# A minibinder against a HEPN AbiU2-like protein, mutation by mutation

The starting design is an 85-residue minibinder with three helices. Its second helix lies along a largely helical surface of the target, a HEPN AbiU2-like domain-containing protein from Pseudomonadota, while the first and third add flanking contacts. All structures and binding outcomes here are computed, not measured.

Target sequence: MDESDHIRDVYAYFGRAIYFAQALEQAIFIHLIFFDFYPNNAKTFKDQKDWEQKFNNYEAQELGKTMGRLIQKLKDSGQPTEEIKIILSEALKQRNRLAHHYFSEKAVPFMSEAGRDSMISELEQIQELFMSASQLIDDLTMPVARKYGLTEEKHQKMMEELLANSE

Starting design: RVRPPTPLQRAAAAGVLAVLDAYRAAVASGSSSRRARRLRRFLRYLLSRALLLYQTVMYFFGAFTGDQDDVERQLQAFVDEARRR

Computed backbone of the complex, before any changes:
Amino acid sequence: MDESDHIRDVYAYFGRAIYFAQALEQAIFIHLIFFDFYPNNAKTFKDQKDWEQKFNNYEAQELGKTMGRLIQKLKDSGQPTEEIKIILSEALKQRNRLAHHYFSEKAVPFMSEAGRDSMISELEQIQELFMSASQLIDDLTMPVARKYGLTEEKHQKMMEELLANSE
Amino acid sequence: RVRPPTPLQRAAAAGVLAVLDAYRAAVASGSSSRRARRLRRFLRYLLSRALLLYQTVMYFFGAFTGDQDDVERQLQAFVDEARRR
Repeated sequence: MDESDHIRDVYAYFGRAIYFAQALEQAIFIHLIFFDFYPNNAKTFKDQKDWEQKFNNYEAQELGKTMGRLIQKLKDSGQPTEEIKIILSEALKQRNRLAHHYFSEKAVPFMSEAGRDSMISELEQIQELFMSASQLIDDLTMPVARKYGLTEEKHQKMMEELLANSE
Repeated sequence: RVRPPTPLQRAAAAGVLAVLDAYRAAVASGSSSRRARRLRRFLRYLLSRALLLYQTVMYFFGAFTGDQDDVERQLQAFVDEARRR
């Protein structure tokens, strides 16, 4: 394998792992809309315009937070099981490692083919951790989302329509 | 009749279109390589996540407005426009 291509692969797998961390943040934010925003605001809205402003402010506030702050808020909600809390804590650990320390920790392995293979394998495992966590959060969210009209069937149907004539 | 979208609704919709455009570009390349198939699967997953956020915003907003038919019309109009692109 060309060394340059192998190095590019490492960066690609790193970028994918970071993206899946962001997907987990989005899964948590969606959950908090249903379980934090609505219960705390449903009885204080003056009108539709007030609701829109409060929702937009909530989105800006929450998507401005770090993943650690989002996870702590979710844990404090009481919704996650202990197993889910453990998985979220590991996801946070790995996200912080990717964001702050990964390439300094991997400076030596990055220089060899075997080291780069090991990094790619590890990044795939971290990606799977984020995907599993996102699925667990979605499983907590969907029963309530159905009450608002969003169903897995509607999501799937719209995916199919968007992909029509593209595949 | 269709209500004007909020900034969040516009941002979420734009996110769906951006990923859809990337997915279409990857399909148009015509490659059947393993790397190309993995890229298309990755972009399809990204599209699914972007769409879920957009739907969440739209259905939740419809619950507060009390006009679910308007939400369904807006979503169908979005899909129709996205398919014409």

Each candidate is made from, and compared with, the best design so far, called the incumbent. Its mutations carry forward only if it takes the incumbent's place.

## The target's C-terminal stretch and the second helix

Binder Leu51 nestles among target His155, Met158, Met159 and Leu162. If you tried leucine 51 to histidine, what outcome would you anticipate?

A large decline in predicted binding. The candidate cannot be placed reliably on the target, probably because a polar ring suits this mostly oily patch poorly.

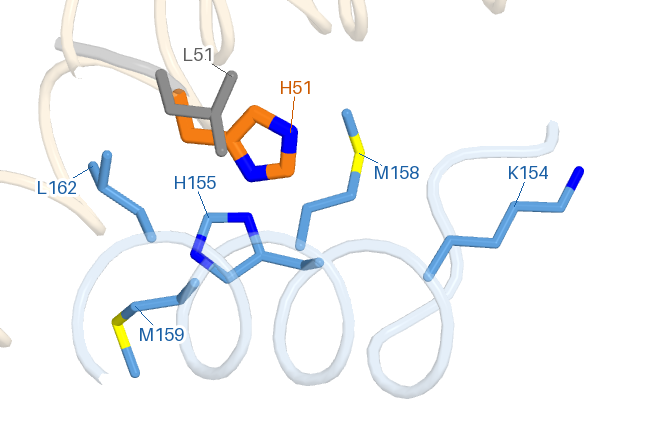
Leucine 51 to histidine, with the old side chain gray, the new one orange, and target residues including His155, Met158, Met159 and Leu162 blue. Dashes in these pictures mark polar contacts in a single prediction; the text counts only contacts that most of the models share.

Binder Tyr23 touches target Leu163, Ser166 and Glu167, hydrogen bonding to the last. Which word fits predicted binding after tyrosine 23 to lysine: stronger or weaker?

Stronger, and this candidate becomes the incumbent. Lys23 keeps only the Leu163 contact, while binder Thr6 gains a hydrogen bond to target Glu52. The local contacts do not explain the improvement.

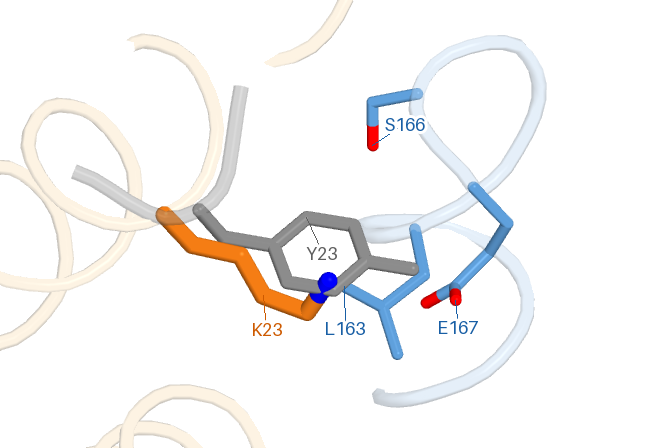
Tyrosine 23 to lysine, beside target Leu163, Ser166 and Glu167.

Binder Phe42 rests on target Arg16, Tyr19 and Phe20, and binder Leu46 on Tyr19. Binder Gln55 meets target Leu150 and Met158 and hydrogen bonds to His155. Could you say whether changing phenylalanine 42, leucine 46 and glutamine 55 all to tryptophan tends to improve or spoil binding?

It is predicted to spoil it badly. All three rings reach the target, but position 55 loses its hydrogen bond. The added bulk may disturb the fit, though no single mutation can be blamed.

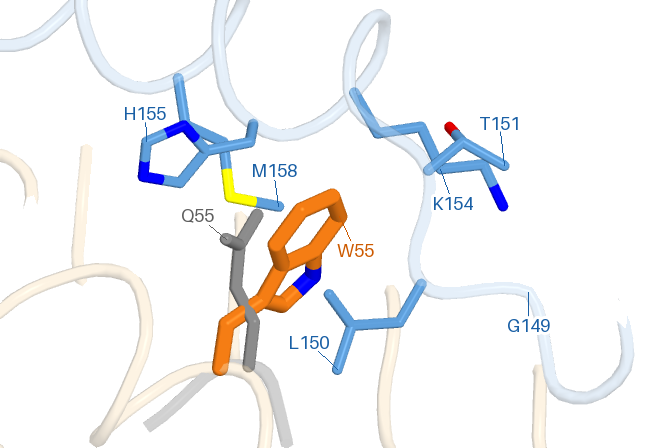
Glutamine 55 to tryptophan, near target Leu150, Lys154, His155 and Met158.

## The middle of the interface and its surroundings

Binder Arg49 forms a salt bridge with target Asp138. Does arginine 49 to methionine affect binding?

It seems to: modelled binding weakens sharply, and no dependable bound arrangement emerges. Methionine is long but uncharged, so the missing salt bridge is the likely cause.

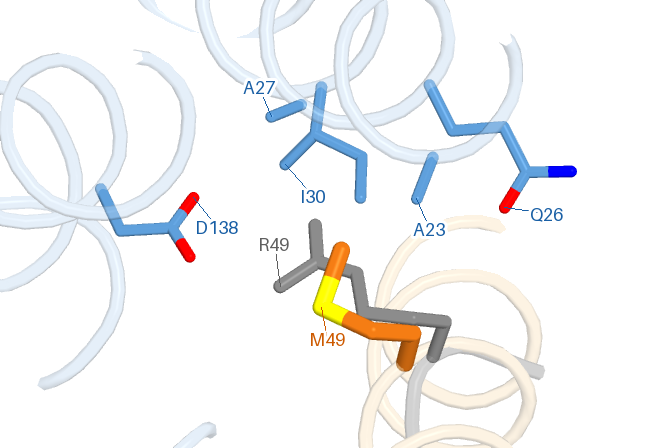
Arginine 49 to methionine, with target Gln26, Ala27, Ile30 and Asp138.

Binder Arg3 grazes target Gln48, Arg44 leans on target Leu163, and Arg49 pairs with target Asp138. What is the predicted effect of combining arginine 3 to proline, arginine 44 to lysine and arginine 49 to glutamine?

Negative, and strongly so. Pro3 and Lys44 keep the old contacts, but Gln49 only brushes target Ala23 and Gln26. The lost salt bridge is again the suspect, although this candidate does not isolate it.

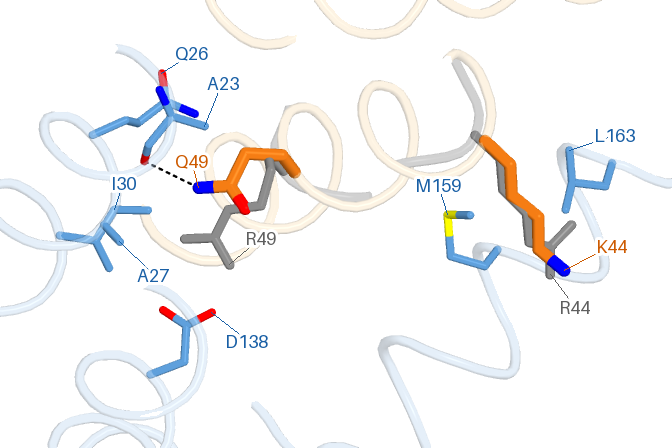
Arginine 49 to glutamine and arginine 44 to lysine, with target Ala23, Gln26, Asp138 and Leu163.

Binder Pro7 skims target Glu52, and binder Gln68 skims target Tyr148 and Gly149, while Gln55 holds its hydrogen bond to target His155. What would you expect from proline 7 to histidine, glutamine 55 to lysine and glutamine 68 to leucine together?

A steep predicted decline. The modelled complex is too uncertain to reveal new contacts or show which mutation does the harm.

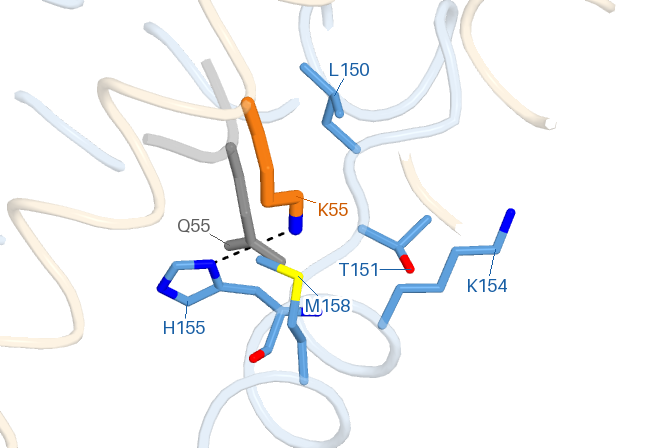
Glutamine 55 to lysine, near target Leu150, Lys154, His155 and Met158.

## The flanking helices and the central helix

Binder Ala11 has no steady contact with the target. Is predicted binding stronger or weaker with alanine 11 to arginine?

Stronger, so Arg11 joins Lys23 in the incumbent. It hydrogen bonds to target Asn56 and forms a salt bridge with Glu59. The long, positive side chain apparently reaches partners too distant for alanine.

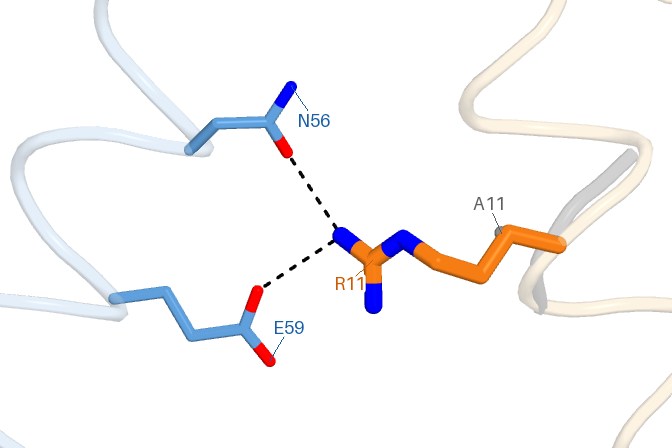
Alanine 11 to arginine, with target Asn56 and Glu59.

Binder Leu47 lies against target Met159 and Leu163. Would you say leucine 47 to lysine tends to improve or spoil binding?

It spoils predicted binding severely, leaving the binder with no convincing placement. Burying a charge against two hydrophobic side chains is probably too costly.

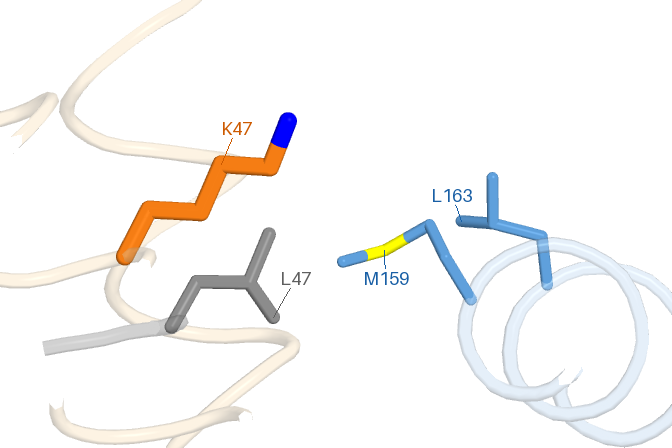
Leucine 47 to lysine, beside target Met159 and Leu163.

Binder Thr6 touches target Gln48 and hydrogen bonds to Glu52. Binder Arg24 just reaches target Leu162, and Val79 sits on target Met158 and Glu161. Do threonine 6 to tyrosine, arginine 24 to methionine and valine 79 to tryptophan together affect binding?

They seem to: predicted binding is far weaker. Tyr6 shifts to target Phe55, Met24 grazes target Ser166, and Trp79 keeps only Glu161. Binder Leu8 also loses its hold on target Glu52 and Phe55. The larger rings may unsettle both flanks, but their effects cannot be separated.

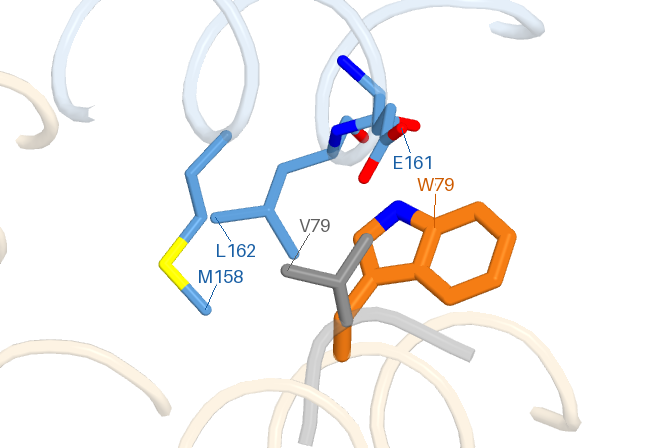
Valine 79 to tryptophan, near target Met158, Glu161 and Leu162.

Binder Arg49 now touches target Ala27 as well as pairing with Asp138. What does arginine 49 to histidine do to predicted binding?

The effect is negative, by a wide margin. His49 still hydrogen bonds to Asp138, but the salt bridge and the Ala27 contact are gone. Histidine is shorter and mostly neutral, which suggests that this site needs arginine's charge and reach.

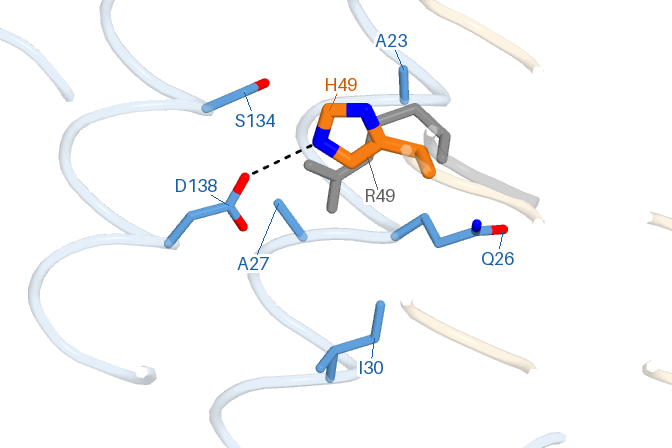
Arginine 49 to histidine, with target Ala27, Ser134 and Asp138.

## Around the target's aromatic residues

Binder Phe64 meets target Phe45, Asp47 and Gln48. If you tried phenylalanine 64 to leucine, what would you anticipate?

Essentially no change in predicted binding, so the incumbent stays. Leu64 touches target Phe45 and Trp51, and a smaller hydrophobic group seems to serve about as well.

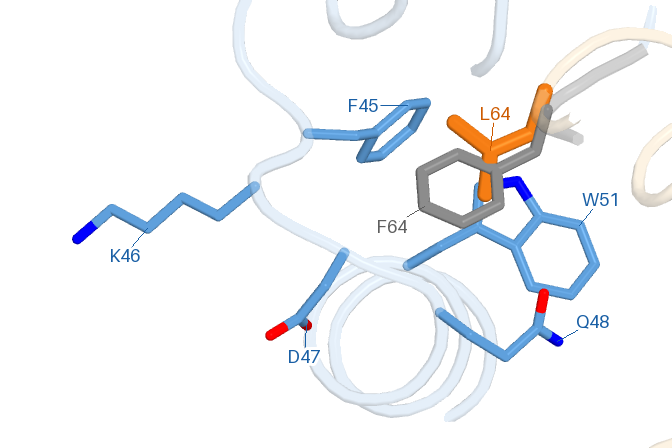
Phenylalanine 64 to leucine, near target Phe45, Gln48 and Trp51.

Binder Gln68 hydrogen bonds to the backbone of target Tyr148. Which is the word for predicted binding after glutamine 68 to arginine: stronger or weaker?

Neither; it is about equal. Arg68 bonds to the backbone of target Lys147 and touches Gly149, apparently an even trade.

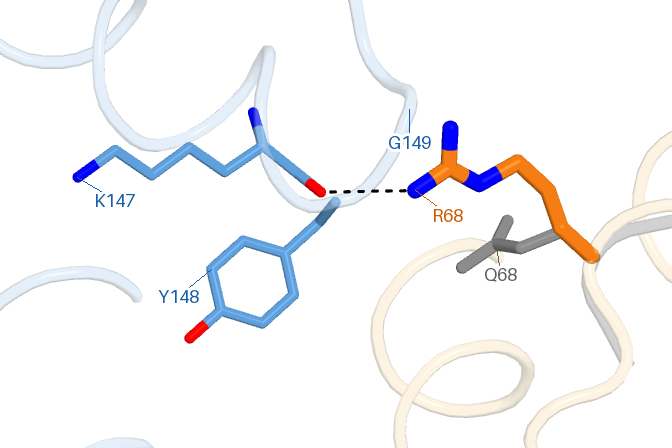
Glutamine 68 to arginine, beside target Lys147, Tyr148 and Gly149.

Binder Leu53 rests on target Ile30. Can you tell whether leucine 53 to phenylalanine improves or spoils binding?

It is predicted to do neither. Phe53 meets target Phe55 instead, while binder Val57 loses its contact with that residue. The gain and losses may cancel.

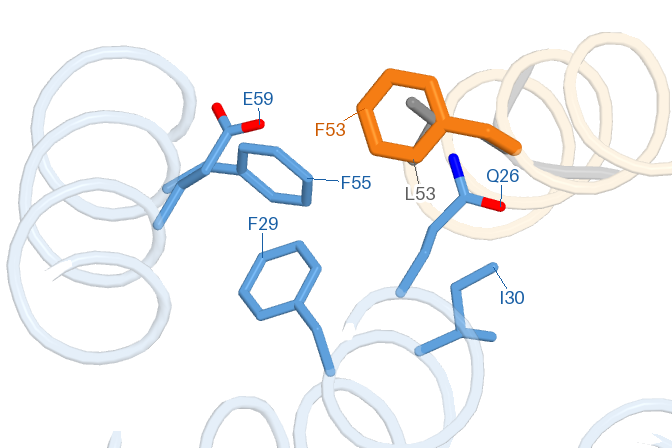
Leucine 53 to phenylalanine, with target Phe29, Ile30 and Phe55.

Binder Lys23 touches target Leu163. Binder Phe60 sits among target Ile33, Phe34, Tyr38, Trp51 and Tyr148, and Phe64 against target Phe45, Asp47 and Gln48. Does combining lysine 23 to tyrosine, phenylalanine 60 to leucine and phenylalanine 64 to valine affect binding?

It seems to: predicted binding improves, and all three mutations enter the incumbent. The restored Tyr23 touches target Leu163 and Ser166. Leu60 keeps target Phe34, Tyr38 and Tyr148, and Val64 fits among target Tyr38, Ala42, Phae45 and Trp51. Smaller side chains may settle more easily among the target's rings, but the credit belongs to the set.

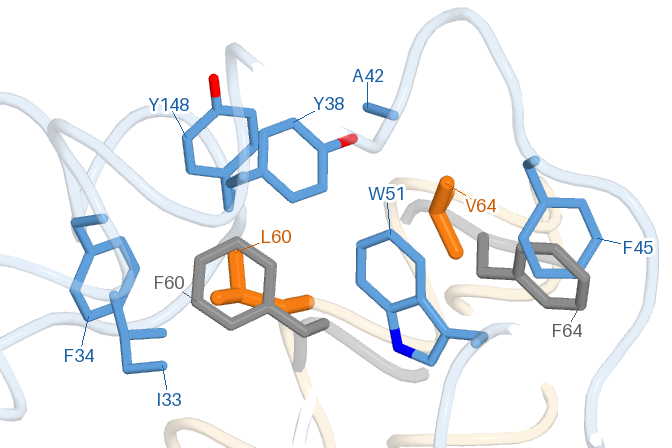
Phenylalanine 60 to leucine and phenylalanine 64 to valine, with target Phe34, Tyr38, Phe45, Trp51 and Tyr148.

## Contacts near the two ends of the target chain

Binder Tyr23 now lies on target Leu163 and Ser166. What is the predicted effect of tyrosine 23 to histidine?

Neutral. His23 keeps the Leu163 contact, as tyrosine and lysine both do, so the position appears to accept varied side chains.

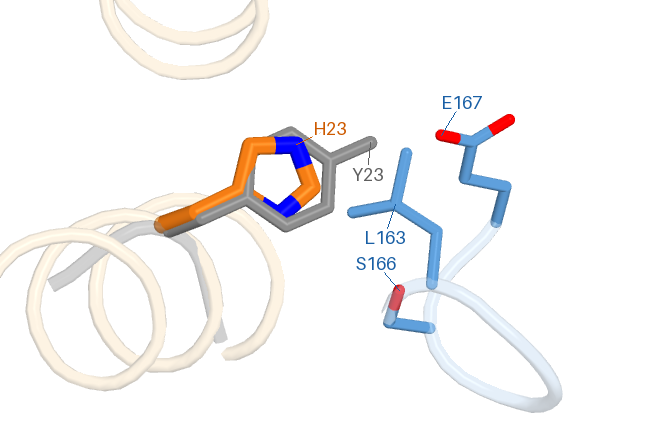
Tyrosine 23 to histidine, beside target Leu163, Ser166 and Glu167.

Binder Gln55 touches target Leu150 and hydrogen bonds to His155. What would you expect from glutamine 55 to leucine?

Essentially the same computed binding. Leu55 gives up the hydrogen bond but lies against target Leu150, His155 and Met158, and this hydrophobic contact plausibly compensates.

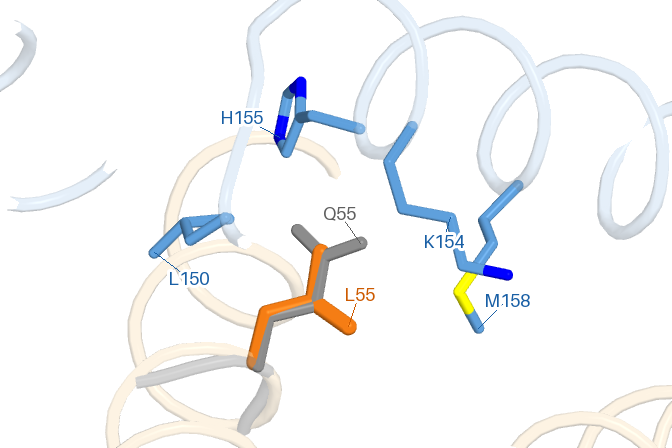
Glutamine 55 to leucine, near target Leu150, His155 and Met158.

Binder Arg44 leans on target Leu163. Is predicted binding stronger or weaker with arginine 44 to glutamate?

Neither, despite the reversed charge. Glu44 still touches Leu163, suggesting that this contact relies on the side chain's carbon stem more than its tip.

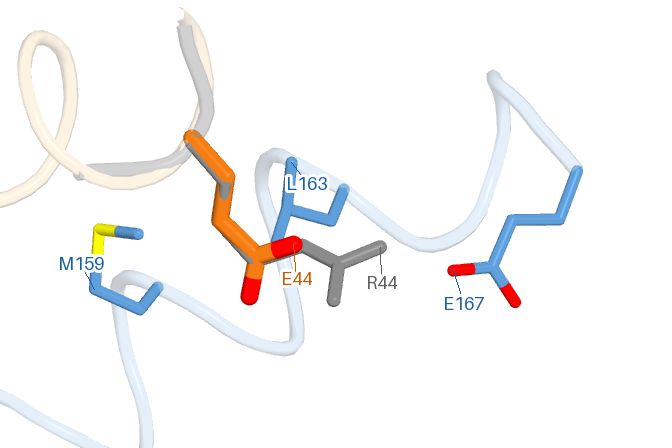
Arginine 44 to glutamate, with target Met159, Leu163 and Glu167.

Binder Leu46 touches target Tyr19. Could you say whether leucine 46 to phenylalanine tends to improve or spoil binding?

In the prediction it does neither. Phe46 spreads over target Tyr19, Phe20 and Ala23, so there seems to be room for a ring, but the wider contact brings no clear benefit.

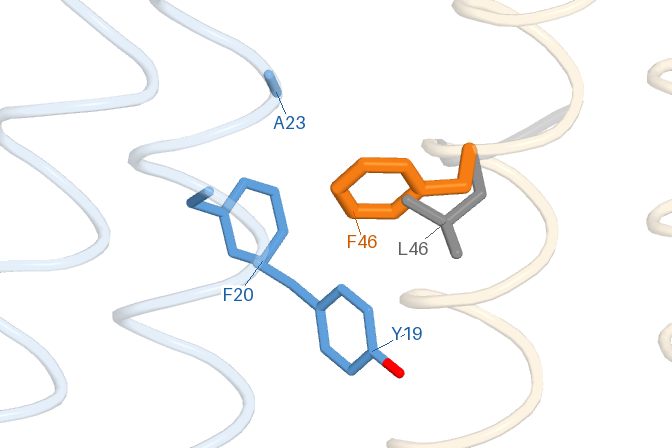
Leucine 46 to phenylalanine, beside target Tyr19, Phe20 and Ala23.

## The whole interface

The best design overall carries alanine 11 to arginine, phenylalanine 60 to leucine and phenylalanine 64 to valine, with position 23 back at its original tyrosine. Its predicted binding is far better than the starting design's, and its interface is modelled with confidence.

Final design: RVRPPTPLQRRAAAGVLAVLDAYRAAVASGSSSRRARRLRRFLRYLLSRALLLYQTVMYLFGAVTGDQDDVERQLQAFVDEARRR

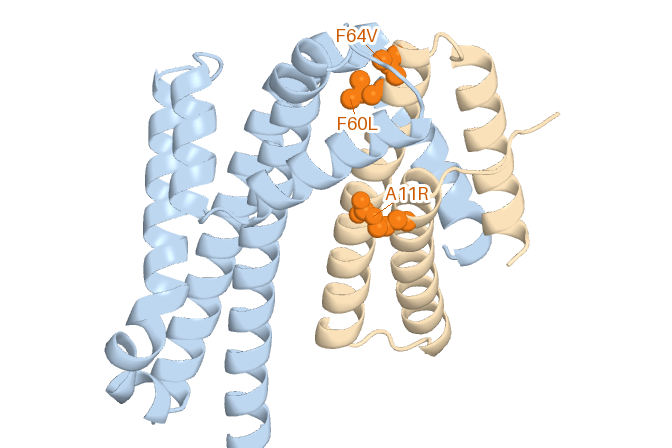
The final complex, with the target pale blue, the binder pale orange, and side chains that differ from the start as orange spheres.

What does this target want from a binder? The predictions favor a central helix with arginine at 49, paired with target Asp138, and leucines at 47 and 51, covering the patch formed by target Met158, Met159, Leu162 and Leu163. They also favor arginine at 11, reaching target Asn56 and Glu59. Modest hydrophobic side chains at 60 and 64 suit the target's aromatic cluster, at least together and alongside binder Tyr23.

Binder positions 23, 44, 46, 53, 55 and 68 allow some freedom, each accepting a single substitution with little predicted change. The predictions argue against polar or charged replacements for the leucines at 47 and 51, against giving up the arginine at 49 and, less certainly, against adding several bulky rings at once.